The target was a DUF7282 domain-containing protein from Gammaproteobacteria.

Target sequence: MKFRTLPLVLAMTGVAGFVIAAEKAAIEVSPQPAGSEITVDSVTVPDDGFVVIHASDEHGNIIAPQSIGYSAVKSGTQEDVSVSLDEEVASGDKVFVMLHEDTGEKGTYEFGVDRTDVDVPVIQDGKPVIAPMDIE

Starting binder sequence: NEEEDEAMAPYLMRVYRRSRAAYERLMDRAPRMPLDEDAEDAKIMALIYFTGAALFIEQLEAGDRSILPSLNRTLEILERWLDVFEANLDALQ

Structure prediction before any mutation:
């Protein structure tokens, strides 16, 4: 006499109730030396994106949509992200470190003077993800 | 082409009016008070899209009509961020 009864797949019933929270987008910066390269201490993005550097004007306002440098970043957290700048920044300058999406052509940063509808700023909790950075 | 230029004039006037109104909304209150982080962030977003709209308007004036959908979208986003900016300013008072 044989009994059959395929075992129920038991392991997954309790897991169906888990919500996997996406990582919150974030930037951590510290002051950086003058030059044509900066390092961002930490970048967290929920999806592949860009870290983008904007200069400031003489009033301390962001200069945009033009950027002075960018670096592609993969989803998750990356530390010590180096960004080469298109121009030198001097002691006493301020720059803005900003997160952008990677949409449109993947790996190519297209937000700028002729496009504002791809690679747009990342919005977290209804706000952009921006960090001012002082140049020493 | 004169016929195309004349058809564009009313549209250009509406675009100029929207852009001027956005500039006034952005500059009217900002210089007079310190901003908290939320108001500053909204101001930054509005500056980004205001400058973007201004650059599209230059391209439109040079005869590039292909950017019209991008210009309209940019103005819509700008106006939404100005709403956020003004709401945050009102909360500071």
């Amino acid at each position: 006499m044989k009994f059959r009864t395929l075992p129920l797949v038991l392991a997954m019933t309790g897991v169906a109730g888990f919500v996997i929270a996406a990582e919150k987008a974030a930037i951590e910066v510290s002051p950086q030396p003058a030059g044509s390269e900066i390092t961002v201490d930490s970048v967290t993005v929920p999806d592949d994106g860009f870290v983008v550097i904007h200069a400031s004007d003489e009033h301390g306002n962001i200069i945009a949509p033009q950027s002075i440098g960018y670096s592609a970043v993969k989803s998750g957290t990356q530390e010590d992200v180096s960004v080469s700048l298109d121009e030198e920044v001097a002691s006493g300058d301020k720059v803005f470190v900003m997160l952008h999406e990677d949409t449109g052509e993947k790996g190519t940063y297209e937000f700028g003077v002729d496009r504002t509808d791809v690679d747009v700023p990342v919005i977290q909790d209804g706000k952009p993800v921006i960090a001012p950075m002082d140049i020493e | 082409n004169e016929e195309e230029d004349e058809a564009m004039a009313p549209y250009l006037m509406r675009v100029y009016r929207r852009s001027r109104a956005a500039y006034e909304r952005l500059m009217d209150r900002a210089p007079r008070m310190p901003l908290d982080e939320d108001a500053e962030d909204a101001k930054i977003m509005a500056l980004i899209y205001f400058t973007g709209a201004a650059l599209f308007i230059e391209q439109l004036e040079a005869g590039d009509r292909s950017i019209l959908p991008s210009l309209n979208r940019t103005l819509e986003i700008l106006e939404r961020w100005l709403d956020v900016f003004e709401a945050n300013l009102d909360a500071l008072q």

All structures, and all judgments of whether a change strengthened, weakened or preserved binding, were computed rather than measured.

The first variant gave the binder isoleucine in place of Asp41 and asparagine in place of Gln59, both on helix 2. Asp41 had rested against the target's Pro128, while Gln59 had grazed its Asp114. The pair was flagged for a possible loss of affinity. No reliable bound arrangement emerged, so the cause remained unclear.

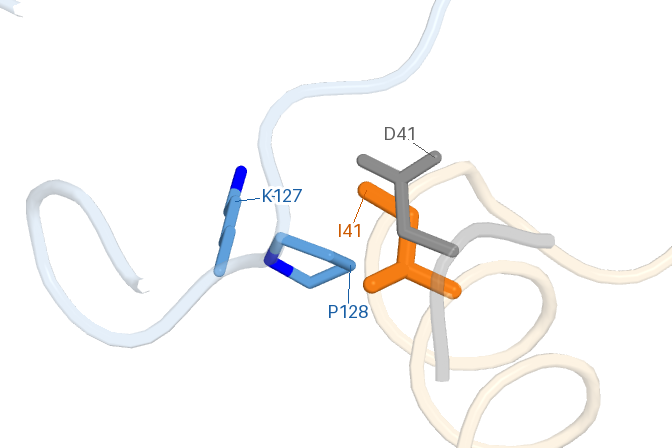
Isoleucine (orange) in place of the binder's Asp41 (gray), with target residues Lys127 and Pro128 in blue. Here and below, any dashes link polar atoms that lie close in one sampled model; some don't hold up in repeat predictions, and the text doesn't count them.

Next came leucine in place of Ile44, threonine in place of Tyr49 and, on helix 3, glutamine in place of Thr74. Ile44 had sat against target Ile62 and Ile130. Tyr49 had skimmed target Thr116, Val120 and Pro121, and Thr74 had just reached that same threonine. With these substitutions, the binder ranked far below the working design in predicted binding. It could not be placed confidently on the target, and no single substitution could be blamed.

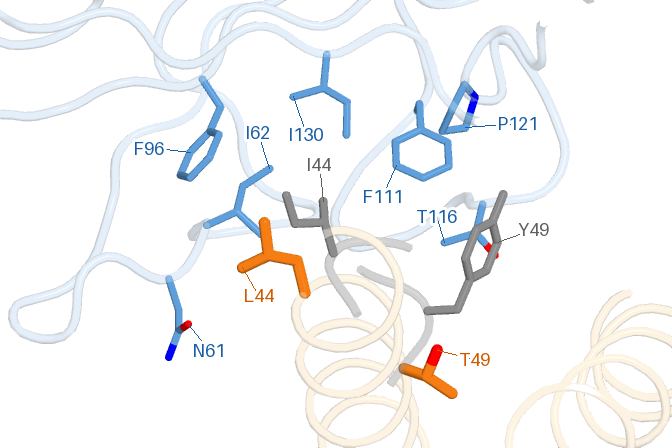
Leucine in place of Ile44 and threonine in place of Tyr49, overlaid on the earlier design's pose near target Ile62, Thr116, Pro121 and Ile130.

Another variant combined methionine in place of Ile44, valine in place of Thr51 and asparagine in place of Ser70. Ile44 had met the two target isoleucines, and Ser70 had brushed target Asp117. Thr51 had lain against target Ala64 and Pro65, hydrogen-bonding to the alanine's backbone. For this combination, predicted binding was far lower, and the complex was uncertain. Valine resembles threonine in shape but lacks its hydroxyl, which may have contributed.

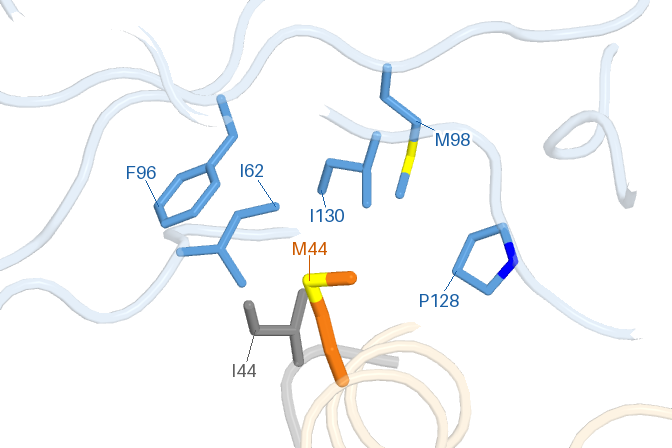
Methionine in place of Ile44, with target Ile62, Phe96, Met98 and Ile130.

Tyrosine in place of Leu55 changed a helix 2 residue that had leaned on target Pro65 and Val113. Incorporating it was predicted to boost affinity, and this variant became the working design. The tyrosine lay against target Val113 and Asp114, suggesting that a broad ring covered this stretch of loop better than leucine had.

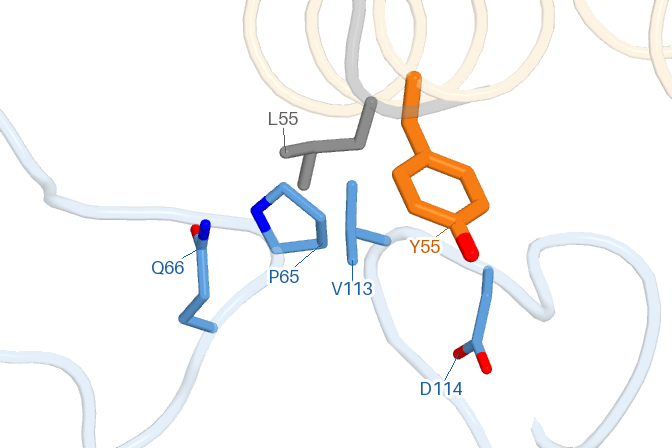
Tyrosine in place of Leu55, with target Pro65, Val113 and Asp114.

Leucine in place of Lys43 was then paired with methionine in place of Thr51. In the working design, Lys43 had only grazed target Asn61, and Thr51 had pressed against target Pro65. The calculation flagged a possible drop in affinity. Leu43 found no lasting partner, while Met51 kept the proline contact. A long side chain may have suited position 51 less well, though the two effects were not separated.

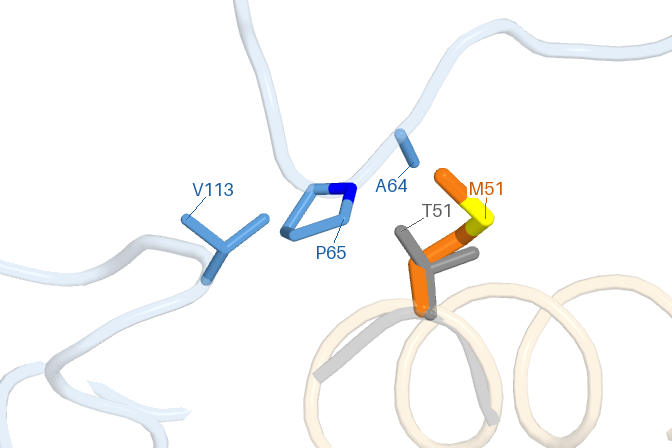
Methionine in place of Thr51, with target Ala64, Pro65 and Val113.

The next variant carried methionine in place of Ile44, tryptophan in place of Met45 and histidine in place of Thr74. Ile44 had contacted target Ile62 and Ile130, Met45 had met target Pro121 and Pro128, and Thr74 had hydrogen-bonded to target Thr116. With all three, expected binding fell far below that of the working design. No dependable complex was obtained. Tryptophan may have been too bulky beside the prolines, but either companion could also have been responsible.

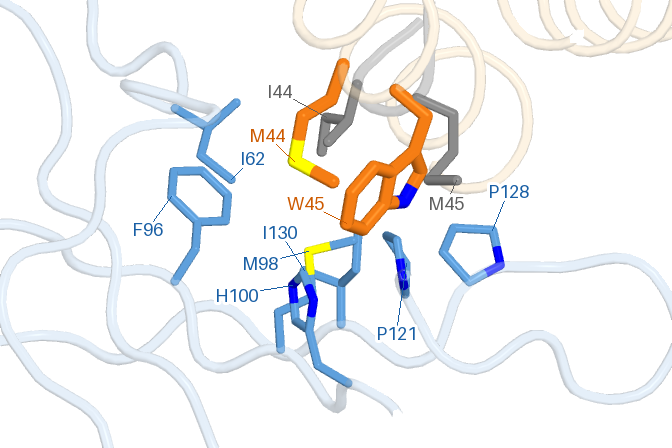
Tryptophan in place of Met45 and methionine in place of Ile44, overlaid on the earlier design's pose near target Ile62, Pro121, Pro128 and Ile130.

Phenylalanine in place of Tyr55 came with serine in place of Thr74. The tyrosine had covered target Val113 and Asp114, and the threonine had hydrogen-bonded to target Thr116. For this pair, computed binding held about steady, and the working design was retained. Both replacements preserved those contacts, and binder Thr51 also reached target Val113. The ring at position 55 and the hydroxyl at position 74 were probably the useful features.

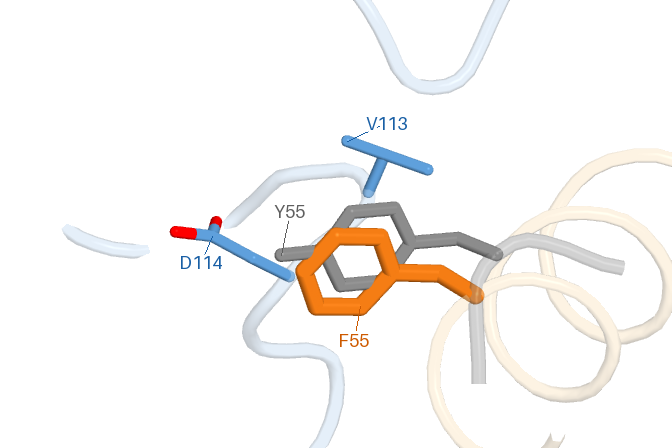
Phenylalanine in place of Tyr55, with target Val113 and Asp114.

Tyrosine in place of Met45 and isoleucine in place of Tyr55 followed. Met45 had nestled against target Pro121 and Pro128, and Tyr55 against target Val113 and Asp114. Incorporating both was predicted to reduce affinity sharply, and the binder's placement was unresolved. Crowding at position 45 and loss of the ring at position 55 were both plausible causes.

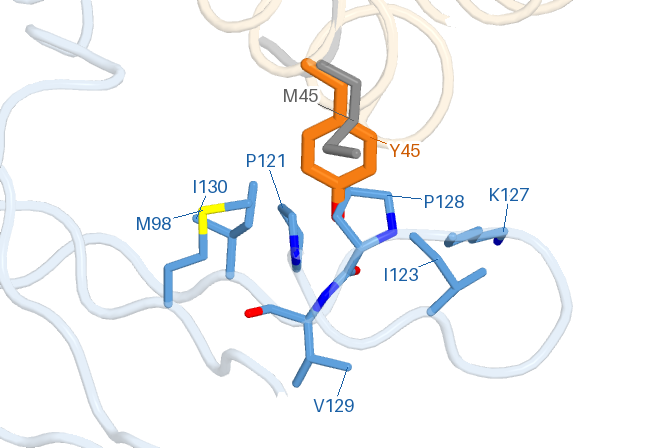
Tyrosine in place of Met45, overlaid on the earlier design's pose near target Pro121, Ile123 and Pro128.

A further variant introduced tyrosine in place of Phe56, glutamate in place of Asn72 and asparagine in place of Trp81. Phe56, on helix 2, had touched target Asp114. On helix 3, Asn72 had lacked a steady partner, while Trp81 had covered target Ile123 and Pro128. The set was flagged for a possible large affinity gain and became the working design. Tyr56 hydrogen-bonded to the backbone of target Thr116 and to target Asp117, and binder Ser70 now touched and hydrogen-bonded to that aspartate too. Neither Glu72 nor Asn81 held a target contact. The added hydroxyl, well suited to this polar loop, offered the likeliest explanation, although it was not tested alone.

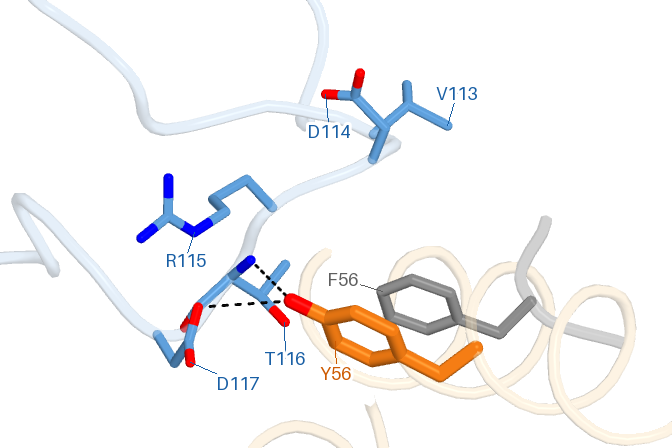
Tyrosine in place of Phe56, with target Asp114, Thr116 and Asp117.

Phenylalanine in place of Tyr49 removed the hydroxyl from a helix 2 ring that had rested on target Phe111 and Thr116. With it, the binder ranked far below the working design in modelled binding. The ring now met target Val120 and Pro121 instead, while binder Met45 picked up target Ile123 and binder Tyr56 picked up target Asp114. Losing the ring's former partners may have mattered more than losing the hydroxyl itself.

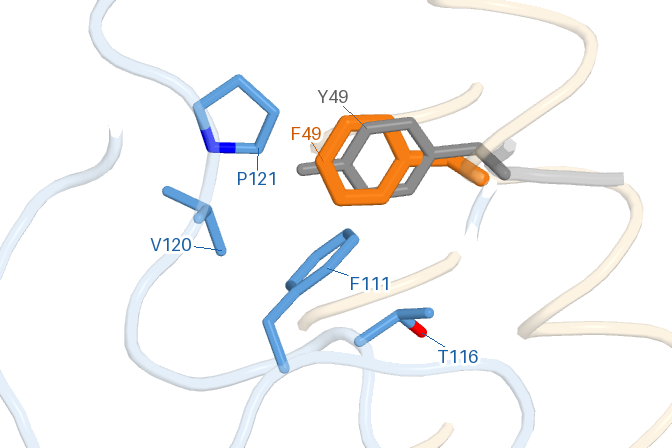
Phenylalanine in place of Tyr49, with target Phe111, Thr116, Val120 and Pro121.

Serine in place of Ala42 altered a helix 2 position with no persistent target contact. For this substitution, predicted binding was much lower. Serine found no partner either, but binder Tyr56 lost its hydrogen bond to target Asp117, and binder Ser70 no longer lay against that residue. The effect appeared indirect, and the contacts did not reveal how it arose.

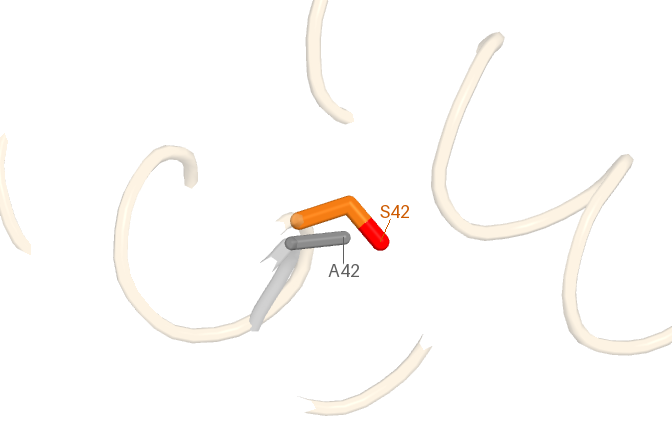
Serine in place of the binder's Ala42, with no target residue near enough to be drawn.

Glycine in place of Thr51 removed a side chain that had sat against target Pro65 and Val113. Incorporating it was expected to reduce affinity greatly. Glycine only skimmed those residues, although binder Lys43 gained a hydrogen bond to target Asn61. Thinner packing and glycine's tendency to loosen helices probably both counted.

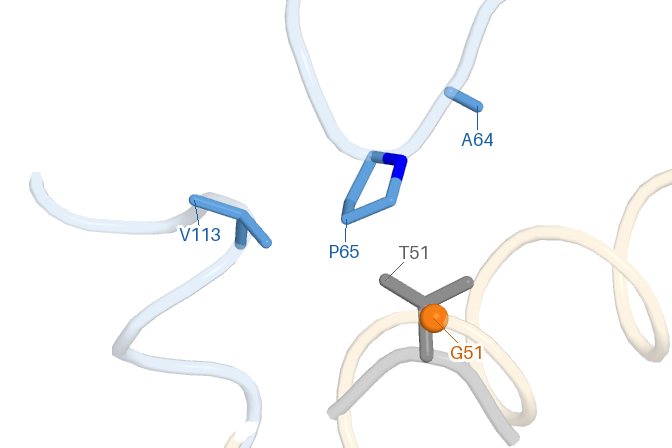
Glycine in place of Thr51, with target Ala64, Pro65 and Val113.

Histidine in place of Ile48 was tried with lysine in place of Tyr56. Ile48 had fitted against target Ala64, Pro65, Met98 and Phe111, and Tyr56 had bridged target Thr116 and Asp117. The pair drew a flag for a possible large affinity loss. His48 kept all but the proline contact, Lys56 bonded only to the threonine, and binder Ser70 lost its packing against the aspartate. A polar ring in a hydrophobic patch and a weakened grip on the loop could each have been costly.

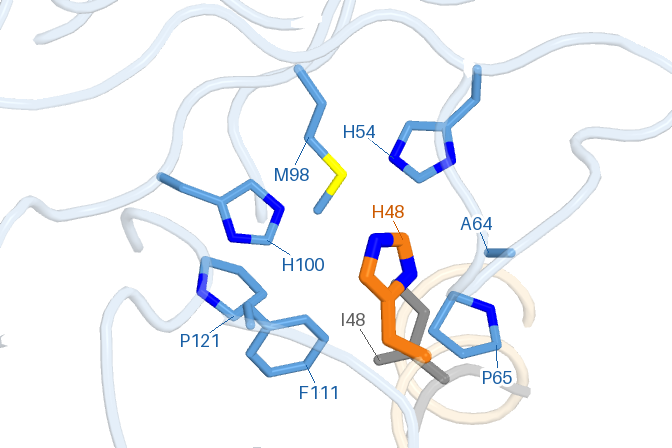
Histidine in place of Ile48, with target Ala64, Pro65, Met98 and Phe111.

Asparagine in place of Tyr56 changed only the residue that had hydrogen-bonded to target Thr116 and Asp117. With it, the binder was predicted to rank below the working design. Asn56 merely brushed target Asp114, and binder Ser70 stopped packing against target Asp117. Asparagine, though polar, was probably too short to make the tyrosine's bonds.

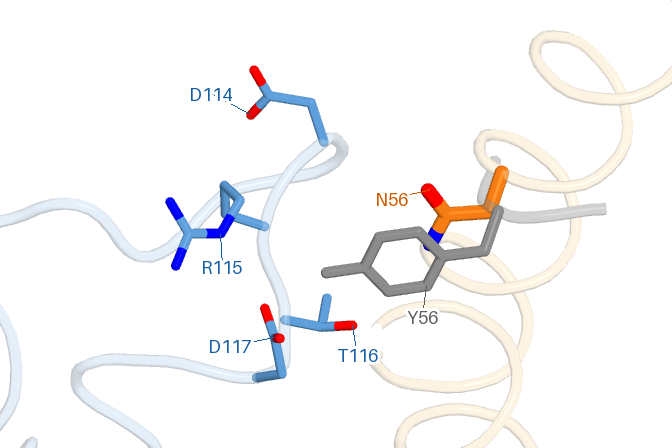
Asparagine in place of Tyr56, with target Asp114, Thr116 and Asp117.

Serine in place of Ala42 and phenylalanine in place of Tyr49 were then combined. Ala42 had made no steady contact, and Tyr49 had lain against target Phe111 and Thr116. For the two together, predicted binding was higher, and both entered the working design. Phe49 kept those partners and added target Val120 and Pro121, while binder Arg73 gained a hydrogen bond to the backbone of target Asp117. The wider packing may have helped. However, Ser42 still had no steady partner, and the contacts did not explain why two individually damaging substitutions worked together.

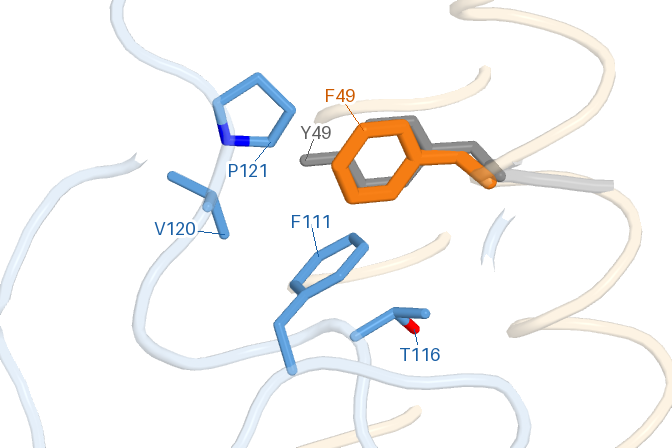
Phenylalanine in place of Tyr49, beside target Phe111, Thr116, Val120 and Pro121.

Another variant brought glutamate in place of Arg29 on helix 1, asparagine in place of Asp36 in a loop, and glycine in place of Thr51. Only Thr51 had consistently touched the target, at its Pro65. Incorporating the three was predicted to reduce affinity steeply. None of the replacements held a contact, and binder Ile48 also lost the proline. Glycine was the main suspect, given its earlier effect alone.

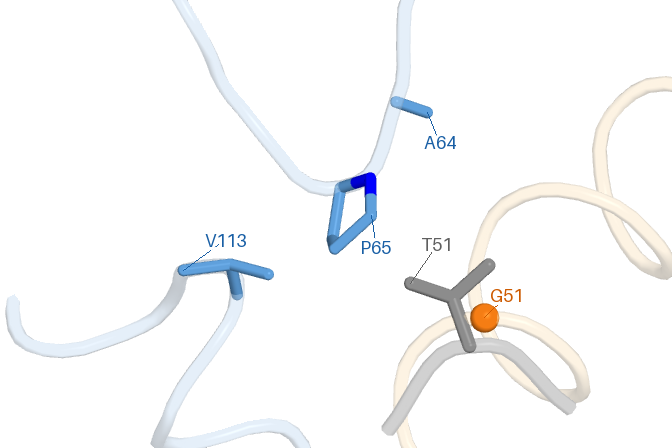
Glycine in place of Thr51, beside target Ala64, Pro65 and Val113.

The best design overall carried Ser42, Phe49, Tyr55, Tyr56, Glu72 and Asn81. Its predicted binding far surpassed that of the start, and its interface was modelled with confidence.

Final binder sequence: NEEEDEAMAPYLMRVYRRSRAAYERLMDRAPRMPLDEDAEDSKIMALIFFTGAAYYIEQLEAGDRSILPSLERTLEILERNLDVFEANLDALQ

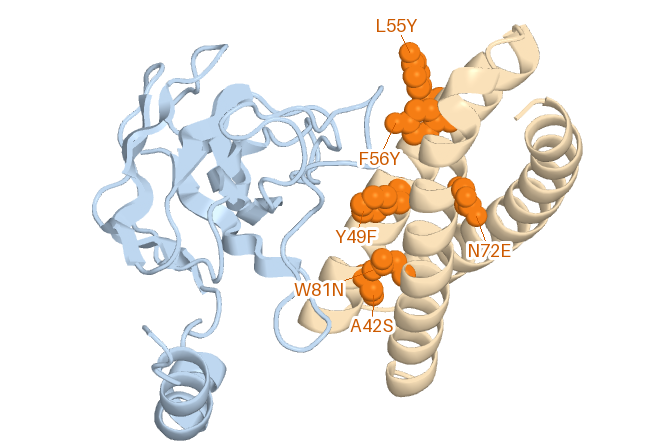
The final complex, with the target pale blue, the binder pale orange and side chains that differ from the start shown as orange spheres.

The predictions favored a largely hydrophobic face on the binder's helix 2: Ile44 against target Ile62 and Ile130, Met45 against target Pro121 and Pro128, and Ile48 against target Ala64, Pro65, Met98 and Phe111. They also favored threonine at position 51 and aromatic rings at 49 and 55, with phenylalanine at 49 helping only alongside Ser42. At one end, binder Asp38 formed a salt bridge with target Lys127, and binder Asp41 met target Pro128. At the other, target Thr116 and Asp117 were best served by hydrogen bonds from binder Tyr56, Ser70, Arg73 and Thr74.

The predictions argued most directly against glycine at 51, asparagine at 56, and either Ser42 or Phe49 without the other. Replacing Ile44, or putting a large ring at 45 or histidine at 48, also looked unfavorable, though only in combination with other substitutions.